# Fitting a minibinder to the copper chaperone PCu(A)C

The target was the copper chaperone PCu(A)C from Castellaniella, or possibly one domain of it: MKSLFSRTLGAASVCALLLAGSAAWAQDHGHGASSGAHAAMGSAAGLPVSATVTARNCWIRYLPAPTPSGGFLVVHNGGDHAVVLKGASSPDYGMVMLHQTTEENGQSKMSMIHEVSIPAGQDLELRPGSYHIMLEQPKEGLKVGDHVHVDFALGNGEGFAATCEVKPAKAMSH

The starting design was a 75-residue minibinder: SEFERIVEEFAEENAGVTDPREFARAFIKEIKGKFKLLALIILDDPDLPYYELHFVLEDKDGKRYFVPFMLKKPQ

In silico complex, binder last:
């Protein structure tokens, strides 16, 4: 069962600290690429646009604050070399982090990750139960049906963007 | 950390629980008196083989924790 706990608890702890202060790096943080310790890269906006890396089918599974929302998409590497996806940002969220769900002894575990490699000519699918972005601190008034701009940073200093539709989650009634 | 240990031990002790509401009640009991529960959302997407439980907790110092669980649906 430890895989369900997160070592995302470490990420949650860091996110909780960042939520309380929105501080980017407070504990030698695993998401320094998208946080204030990497403030030169704290936003993925305005990076030179990749000629070869694109996004499609982006959507956000909306959950109301303080619960983080999940973001899902397909990232295509149309280039001749592997690329590294490092992080993301959006003007509609105070924090965006890259996460991975893994399975260990039949237990699922969510962990913040700093990067993921995408081989040449391949797709990276970010989907529930796999890689995803975690989005926290939504701007006031964000709602199902909105379209959210998300910028992504690559390891080579280039970026790409997606427009992500905010969709309802399938919550159980109590 | 102590929190990580609490969560890990809970998961091990409750590995056999398949009902998400029963699982949630057990975790709420586990954290009672140690953390404030700020939110709980249980997701049931019929196209997925698992439930998701999303807890947001707060300790006495105001530090917040996001604790996700994925719980396999019974066959």

The binder laid a three-stranded sheet across the target's proline-rich loop, from Leu63 to Pro68, and reached nearby Arg61, Met110, Pro128 and Met134. The binder's first strand and the loop after it also formed backbone hydrogen bonds with the target's C-terminal tail, at Lys170 and Met172.

All structures and binding changes described here were computed, not observed in an experiment. Each variant was built on the best design so far, called the baseline, and compared with it.

## Along the binder's sheet

The first variant combined Tyr50Trp and Arg64Gln. Binder Tyr50 had hydrogen-bonded to the backbone of target Pro128 and Gly129, while binder Arg64 only grazed the target. The predicted result was an improvement in binding, and both substitutions were carried forward. In a shifted pose, Trp50 rested against target Pro128 and Gly129, and Gln64 made a backbone hydrogen bond with target Ala20. A broad indole may suit that proline-glycine surface, though either substitution could have supplied the gain.

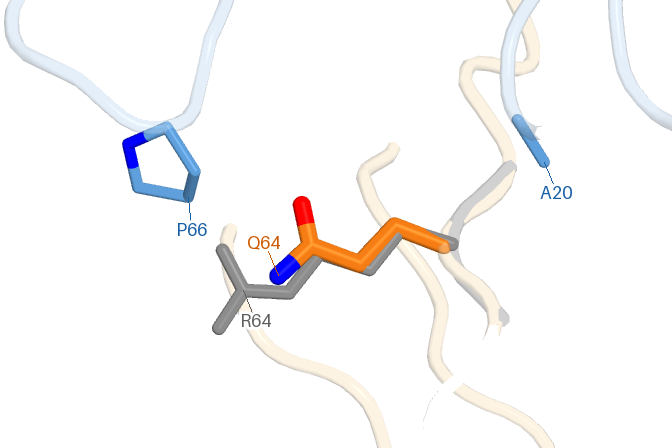
Arg64Gln near target Ala20 and Pro66, with the old binder laid onto the new pose, the old side chain gray, the new one orange and target residues blue. Dashes in these pictures mark polar contacts in a single prediction; some don't hold up in repeat predictions, and the text doesn't count them.

Next came Glu12Arg and Lys63Arg. Binder Glu12 had no steady contact, and Lys63 leaned on target Ala20. Modelled against the target, this variant showed about the same affinity, so the baseline stayed. Arg12 found no partner, while Arg63 settled against target Leu18, probably trading one peripheral contact for another.

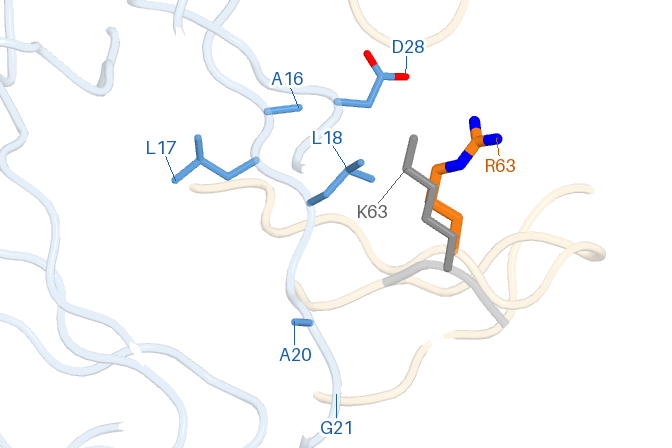
Lys63Arg among target Ala16, Leu17, Leu18 and Ala20.

Ala11Glu and Ile41Val changed a helix residue that brushed target Gln107 and a strand residue that touched target Leu63, Pro64 and Thr67. Given these substitutions, the binder was expected to bind worse. Val41 no longer reached target Pro64, binder His54 lost target Leu63, and Glu11 made no steady contact. Removing a methyl group may have loosened the fit against the loop, although the new glutamate could also have contributed.

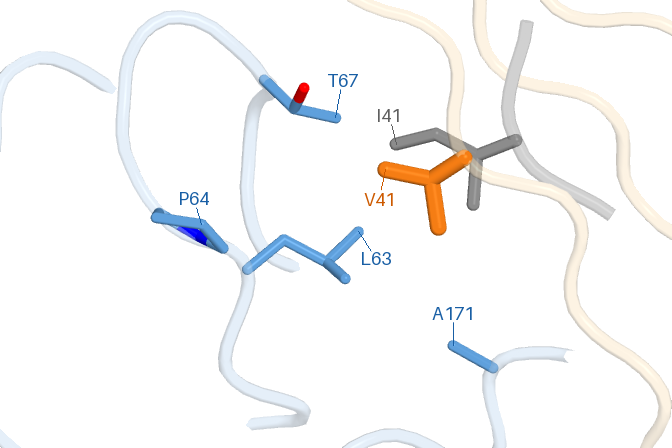
Ile41Val beside target Leu63, Pro64, Thr67 and Ala171.

Phe10Val and Phe66Leu replaced two aromatic rings. Binder Phe10 had no lasting target contact, whereas Phe66 sat against target Leu19, Pro68 and Met134. The variant was predicted to bind far less tightly than the baseline. No reliable pose emerged, so any explanation is tentative: leucine may have covered the hydrophobic patch poorly, or Phe10 may have supported the binder's own fold.

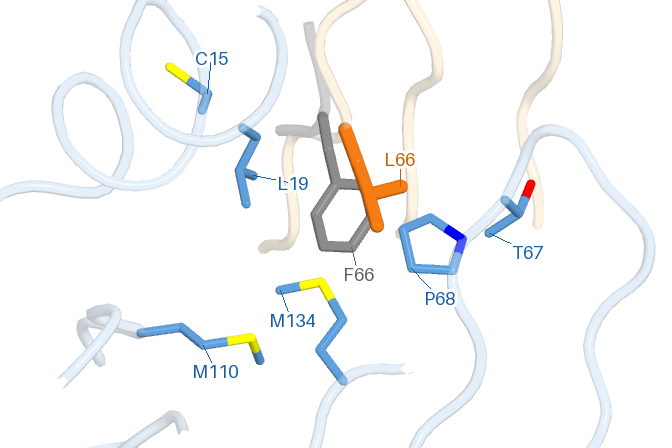
Phe66Leu laid onto the earlier pose, near target Leu19, Pro68, Met110 and Met134.

Another variant paired Tyr65Thr with Phe66Trp. Binder Tyr65 had touched target Ala16, and Phe66 the patch just described. From what the model said, the pair likely had little effect on binding, and it was not kept. Thr65 lost its contact, while Trp66 retained target Pro68 and Met134 and exchanged Leu19 for His99 and Met110. The patch seemed able to accommodate a larger ring.

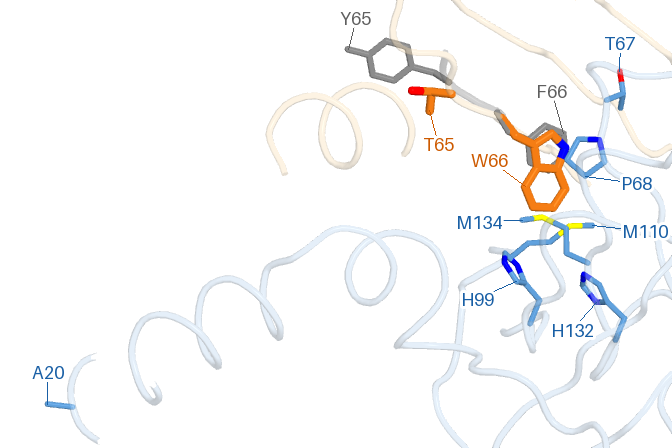
Phe66Trp and Tyr65Thr with target Pro68, His99, Met110 and Met134.

## The target's tail and proline-rich loop

Phe3Tyr and Arg21His altered the binder's helices. Phe3 had skimmed target Ala12, and Arg21 had hydrogen-bonded to the backbone of target Ser173. With both in place, the modelled binder appeared to underperform the baseline. His21 touched target Met172 but lacked the hydrogen bond, Tyr3 had no stable partner, and binder His54 lost target Leu63. Histidine may have been too short to stand in for arginine.

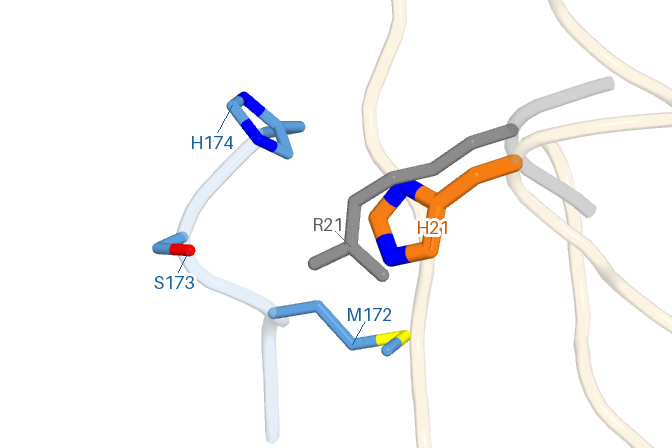
Arg21His beside target Met172, Ser173 and His174.

Ser1Asp came with Val56Thr. Binder Ser1 made no steady contact, while Val56 nestled against target Pro66 and Thr67. The computed result was a loss of binding. Asp1 remained unengaged, and Thr56 kept target Pro66 while forming a hydrogen bond to Thr67. A hydroxyl must shed water to enter an interface, and the new bond may not have repaid that cost.

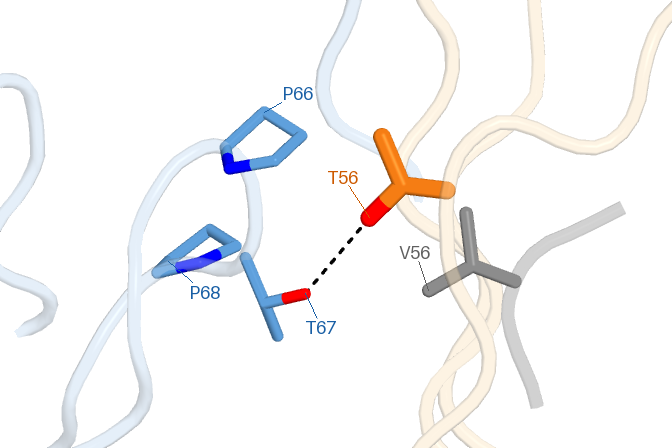
Val56Thr against target Pro66, Thr67 and Pro68.

Leu43Gln and Phe66Ala changed two strands at once. Binder Leu43 had lain against target Arg61 and Ala171, and Phe66 against target Leu19, Pro68 and Met134. Assessed against the target, the variant showed a large loss in predicted affinity. The model could not place it with confidence. Stripping hydrophobic surface from two patches was a plausible cause, but their shares could not be separated.

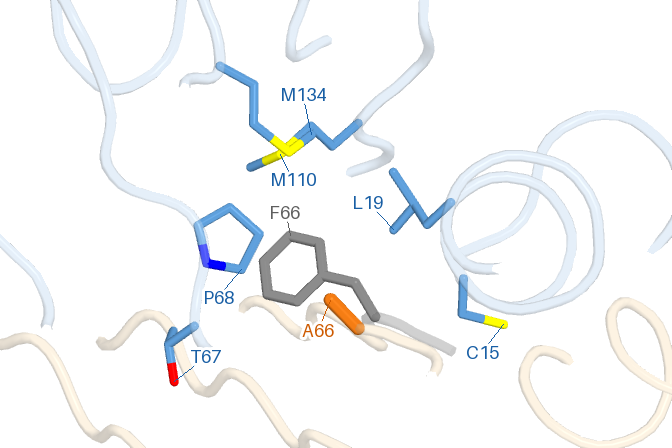
Phe66Ala laid onto the earlier pose, near target Leu19, Pro68 and Met134.

Asp45Val and Lys63Leu each replaced a charge with a hydrophobic group. Binder Asp45 had contacted target Lys170, and Lys63 had contacted target Ala20. Given this pair, the binder was expected to bind far worse. Val45 moved to target Met172 and Ser173, and Leu63 to target Ala26. Binder Ile42 and Arg21 lost their hydrogen bonds to the tail, and Pro20 lost target Met172. Aspartate next to the target's lysine may have helped keep the tail aligned.

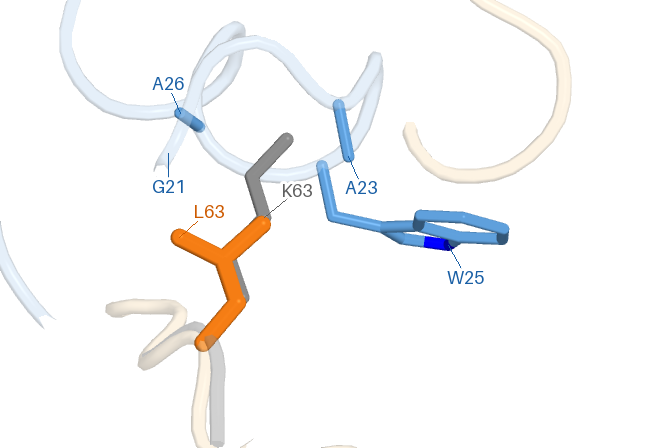
Lys63Leu near target Gly21, Ala23, Trp25 and Ala26, with the old binder laid onto the new pose.

Glu4Asp and Val56Tyr followed. Binder Glu4 had rested on target Ser13, and Val56 on target Pro66 and Thr67. This variant was predicted to bind much less tightly than the baseline, and it gave no trustworthy pose. Tyrosine was perhaps too bulky for the space beside the loop, though an effect of the shorter acid could not be excluded.

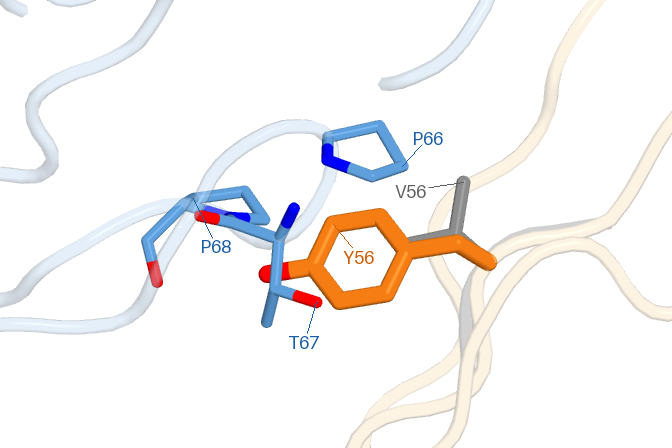
Val56Tyr laid onto the earlier pose, beside target Pro66, Thr67 and Pro68.

## Strand 3 and the target's methionines

Phe66Tyr and Pro68Leu both fell in the binder's third strand. Phe66 had touched target Leu19, Pro68 and Met134, while the binder's own Pro68 had touched target Val14 and Met110. According to the model, the pair likely enhanced binding, and it became the new baseline.

Tyr66 kept the old ring's partners, added target Leu17 and formed a backbone hydrogen bond with it. Leu68 paired its backbone with target Cys15 and packed against both Cys15 and Met110. Binder Val7 and Ala11 also gained contacts with target Ala16 and Val14, respectively. Proline has no backbone NH to donate, so replacing it may have let this strand pair with the target's N-terminal segment. Neither substitution was tested alone.

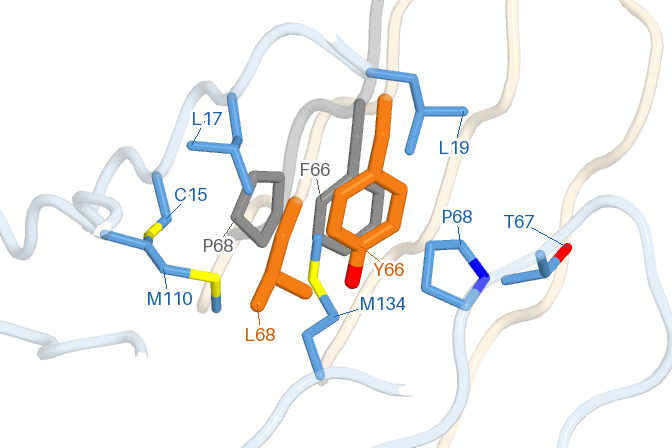
Phe66Tyr and Pro68Leu with target Cys15, Leu17, Leu19, Pro68, Met110 and Met134.

Val56Thr was then combined with Leu68Glu. Binder Val56 had still touched target Pro66 and Thr67, and Leu68 target Cys15 and Met110. With these in place, the binder appeared to fall short of the baseline in the model. Thr56 retained only target Pro66, Glu68 merely grazed target Met110, and the binder's first helix lost its hold on the N-terminal segment. A carboxylate probably suited these nonpolar neighbours poorly, although Val56Thr had featured in an earlier loss too.

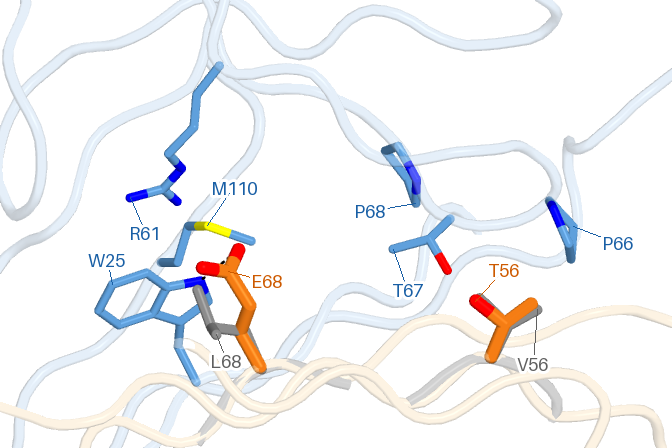
Leu68Glu and Val56Thr near target Pro66, Thr67 and Met110, with the old binder laid onto the new pose.

## Target Arg61 and the flanks of the site

Arg21Leu was paired with Glu52Asp. Binder Arg21 had contacted target Met172 and the Ser173 backbone, while Glu52 had formed a salt bridge with target Arg61. The predicted result was weaker binding. Asp52 preserved the salt bridge, but Leu21 had no steady contact. That pointed toward the missing arginine, without ruling out a poorer bridge from the shorter acid.

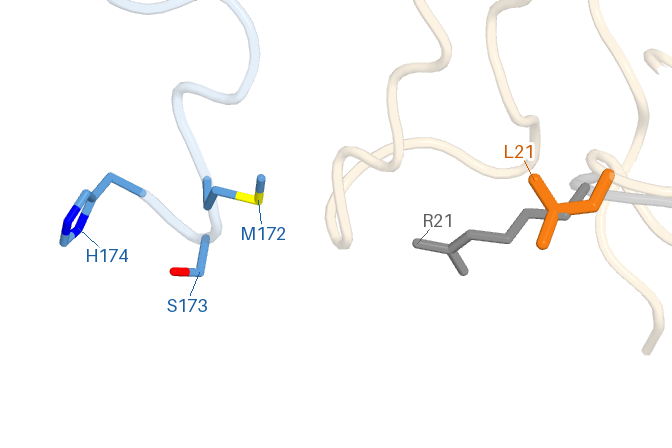
Arg21Leu near target Met172, Ser173 and His174.

Leu43Phe and Leu48Gln replaced two binder leucines. The first had fitted among target Arg61, Leu63, Ala169 and Ala171, and the second against target Pro128. Modelled against the target, the variant showed a large drop in affinity. Phe43 exchanged target Leu63 for Lys170, Gln48 scarcely reached target Pro128, and binder Pro20 and Arg21 lost the tail. The ring may have nudged the tail away while glutamine weakened a hydrophobic contact.

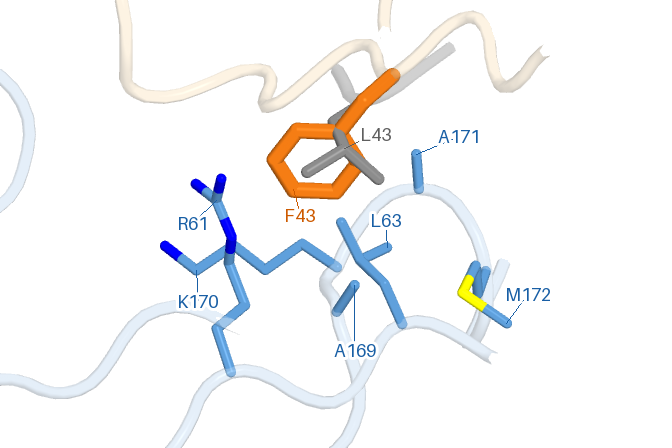
Leu43Phe among target Arg61, Leu63, Ala169, Lys170 and Ala171.

Tyr66Phe and Leu68Glu revisited the binder residues whose backbones paired with target Leu17 and Cys15. Given both, the binder was expected to bind worse. Both backbone bonds disappeared, Phe66 held only target Pro68, and Glu68 made just glancing contacts. Since phenylalanine had served in earlier baselines and both Glu68 variants fared worse, glutamate was the likelier cause.

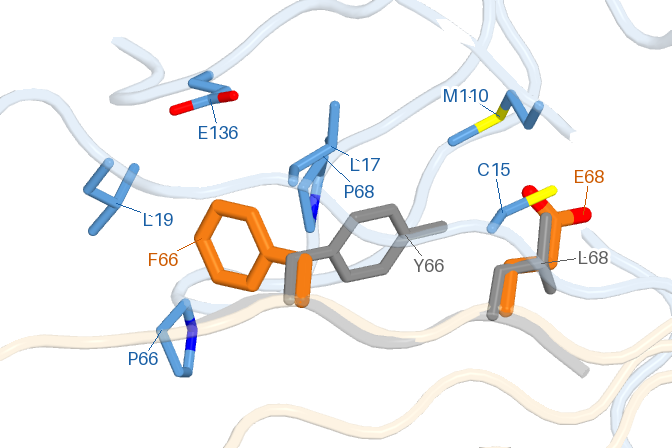
Tyr66Phe and Leu68Glu with target Cys15, Leu17, Pro68 and Met110.

Glu52Arg and Phe69Tyr changed the binder's salt-bridge partner for target Arg61 and a ring resting on target Val14. The variant was predicted to bind far less tightly than the baseline. There was no dependable pose to inspect. Repulsion between two facing arginines was the simplest explanation, though the added hydroxyl might also have mattered.

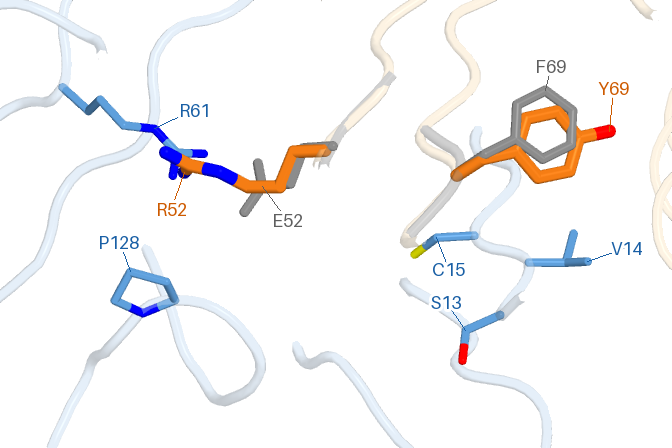
Phe69Tyr and Glu52Arg laid onto the earlier pose, near target Val14, Arg61 and Pro128.

Arg21Met and Leu48Ala altered binder residues that had touched the target's tail and Pro128, respectively. From what the model said, the pair likely diminished binding. Neither new side chain kept a steady contact, although binder Met70 gained one with target Cys15. Methionine cannot donate arginine's hydrogen bond and alanine lacks leucine's reach, so both may have contributed.

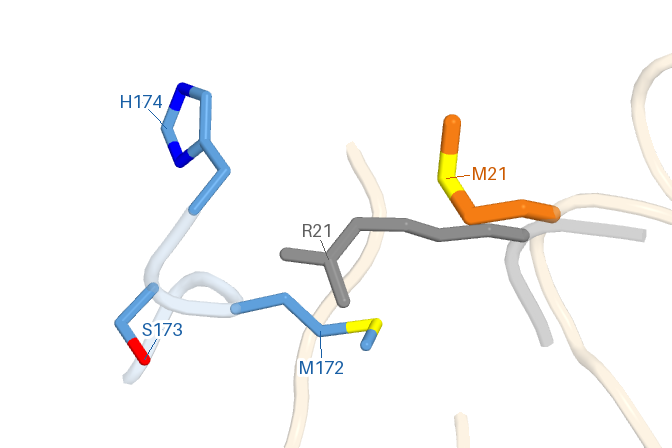
Arg21Met near target Met172, Ser173 and His174.

Glu8Asp and Ile42Val each shortened a side chain. Binder Glu8 had brushed target Val14, Gln107 and Lys109, while Ile42 had held target Met172 through packing and a backbone hydrogen bond. With these in place, the modelled binder appeared to roughly match the baseline, which was retained. Val42 kept both interactions, and Asp8 formed a salt bridge with target Lys109. That bridge may have offset the lost contacts of binder Phe3 and Val7. Binder Arg21 also lost its hydrogen bond, suggesting that this bond was not indispensable.

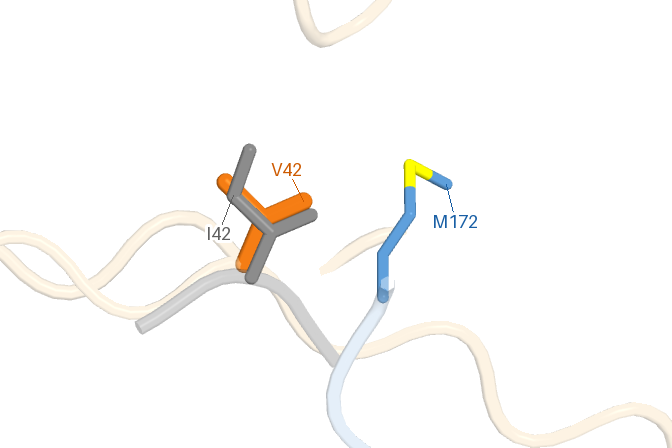
Ile42Val beside target Met172.

## What this target wants from a binder

The best design carried Tyr50Trp, Arg64Gln, Phe66Tyr and Pro68Leu. It was predicted to bind far better than the starting design, with a confidently modelled interface.

Its sequence was: SEFERIVEEFAEENAGVTDPREFARAFIKEIKGKFKLLALIILDDPDLPWYELHFVLEDKDGKQYYVLFMLKKPQ

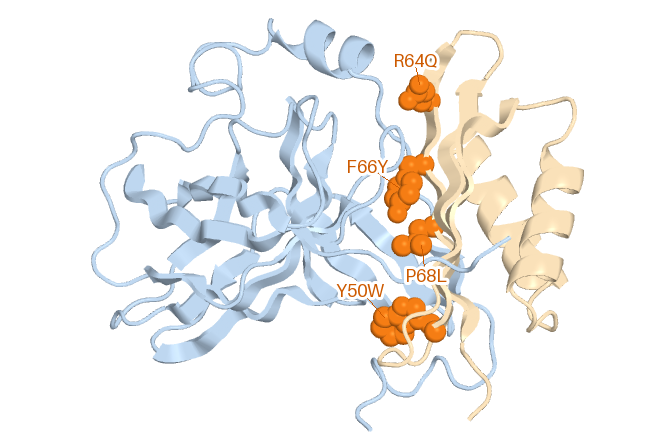
The final complex, with the target pale blue, the binder pale orange and the side chains that differ from the start as orange spheres.

The predictions favor a closely fitted, mostly nonpolar sheet. On the binder, that means Ile41 and Val56 against the target's proline-rich loop, Leu43 between that loop and the tail, and Leu48 and Trp50 over target Pro128. They also favor an acid at binder position 52, opposite target Arg61.

Along the third strand, the preference is for an aromatic ring at binder position 66, facing target Pro68 and Met134, and a leucine at 68 whose backbone can pair with target Cys15. At the other edge, the target's tail is held by the backbones of binder residues 42 and 44, supported by Asp45 and Arg21.

The changes to avoid, according to these predictions, are a small side chain at binder position 66, glutamate at 68, a positive charge at 52, polar or bulky replacements at 43 and 56, and the removal of Arg21, Asp45 or Leu48. Because substitutions always came in pairs, each preference is an inference, best supported where several variants agreed.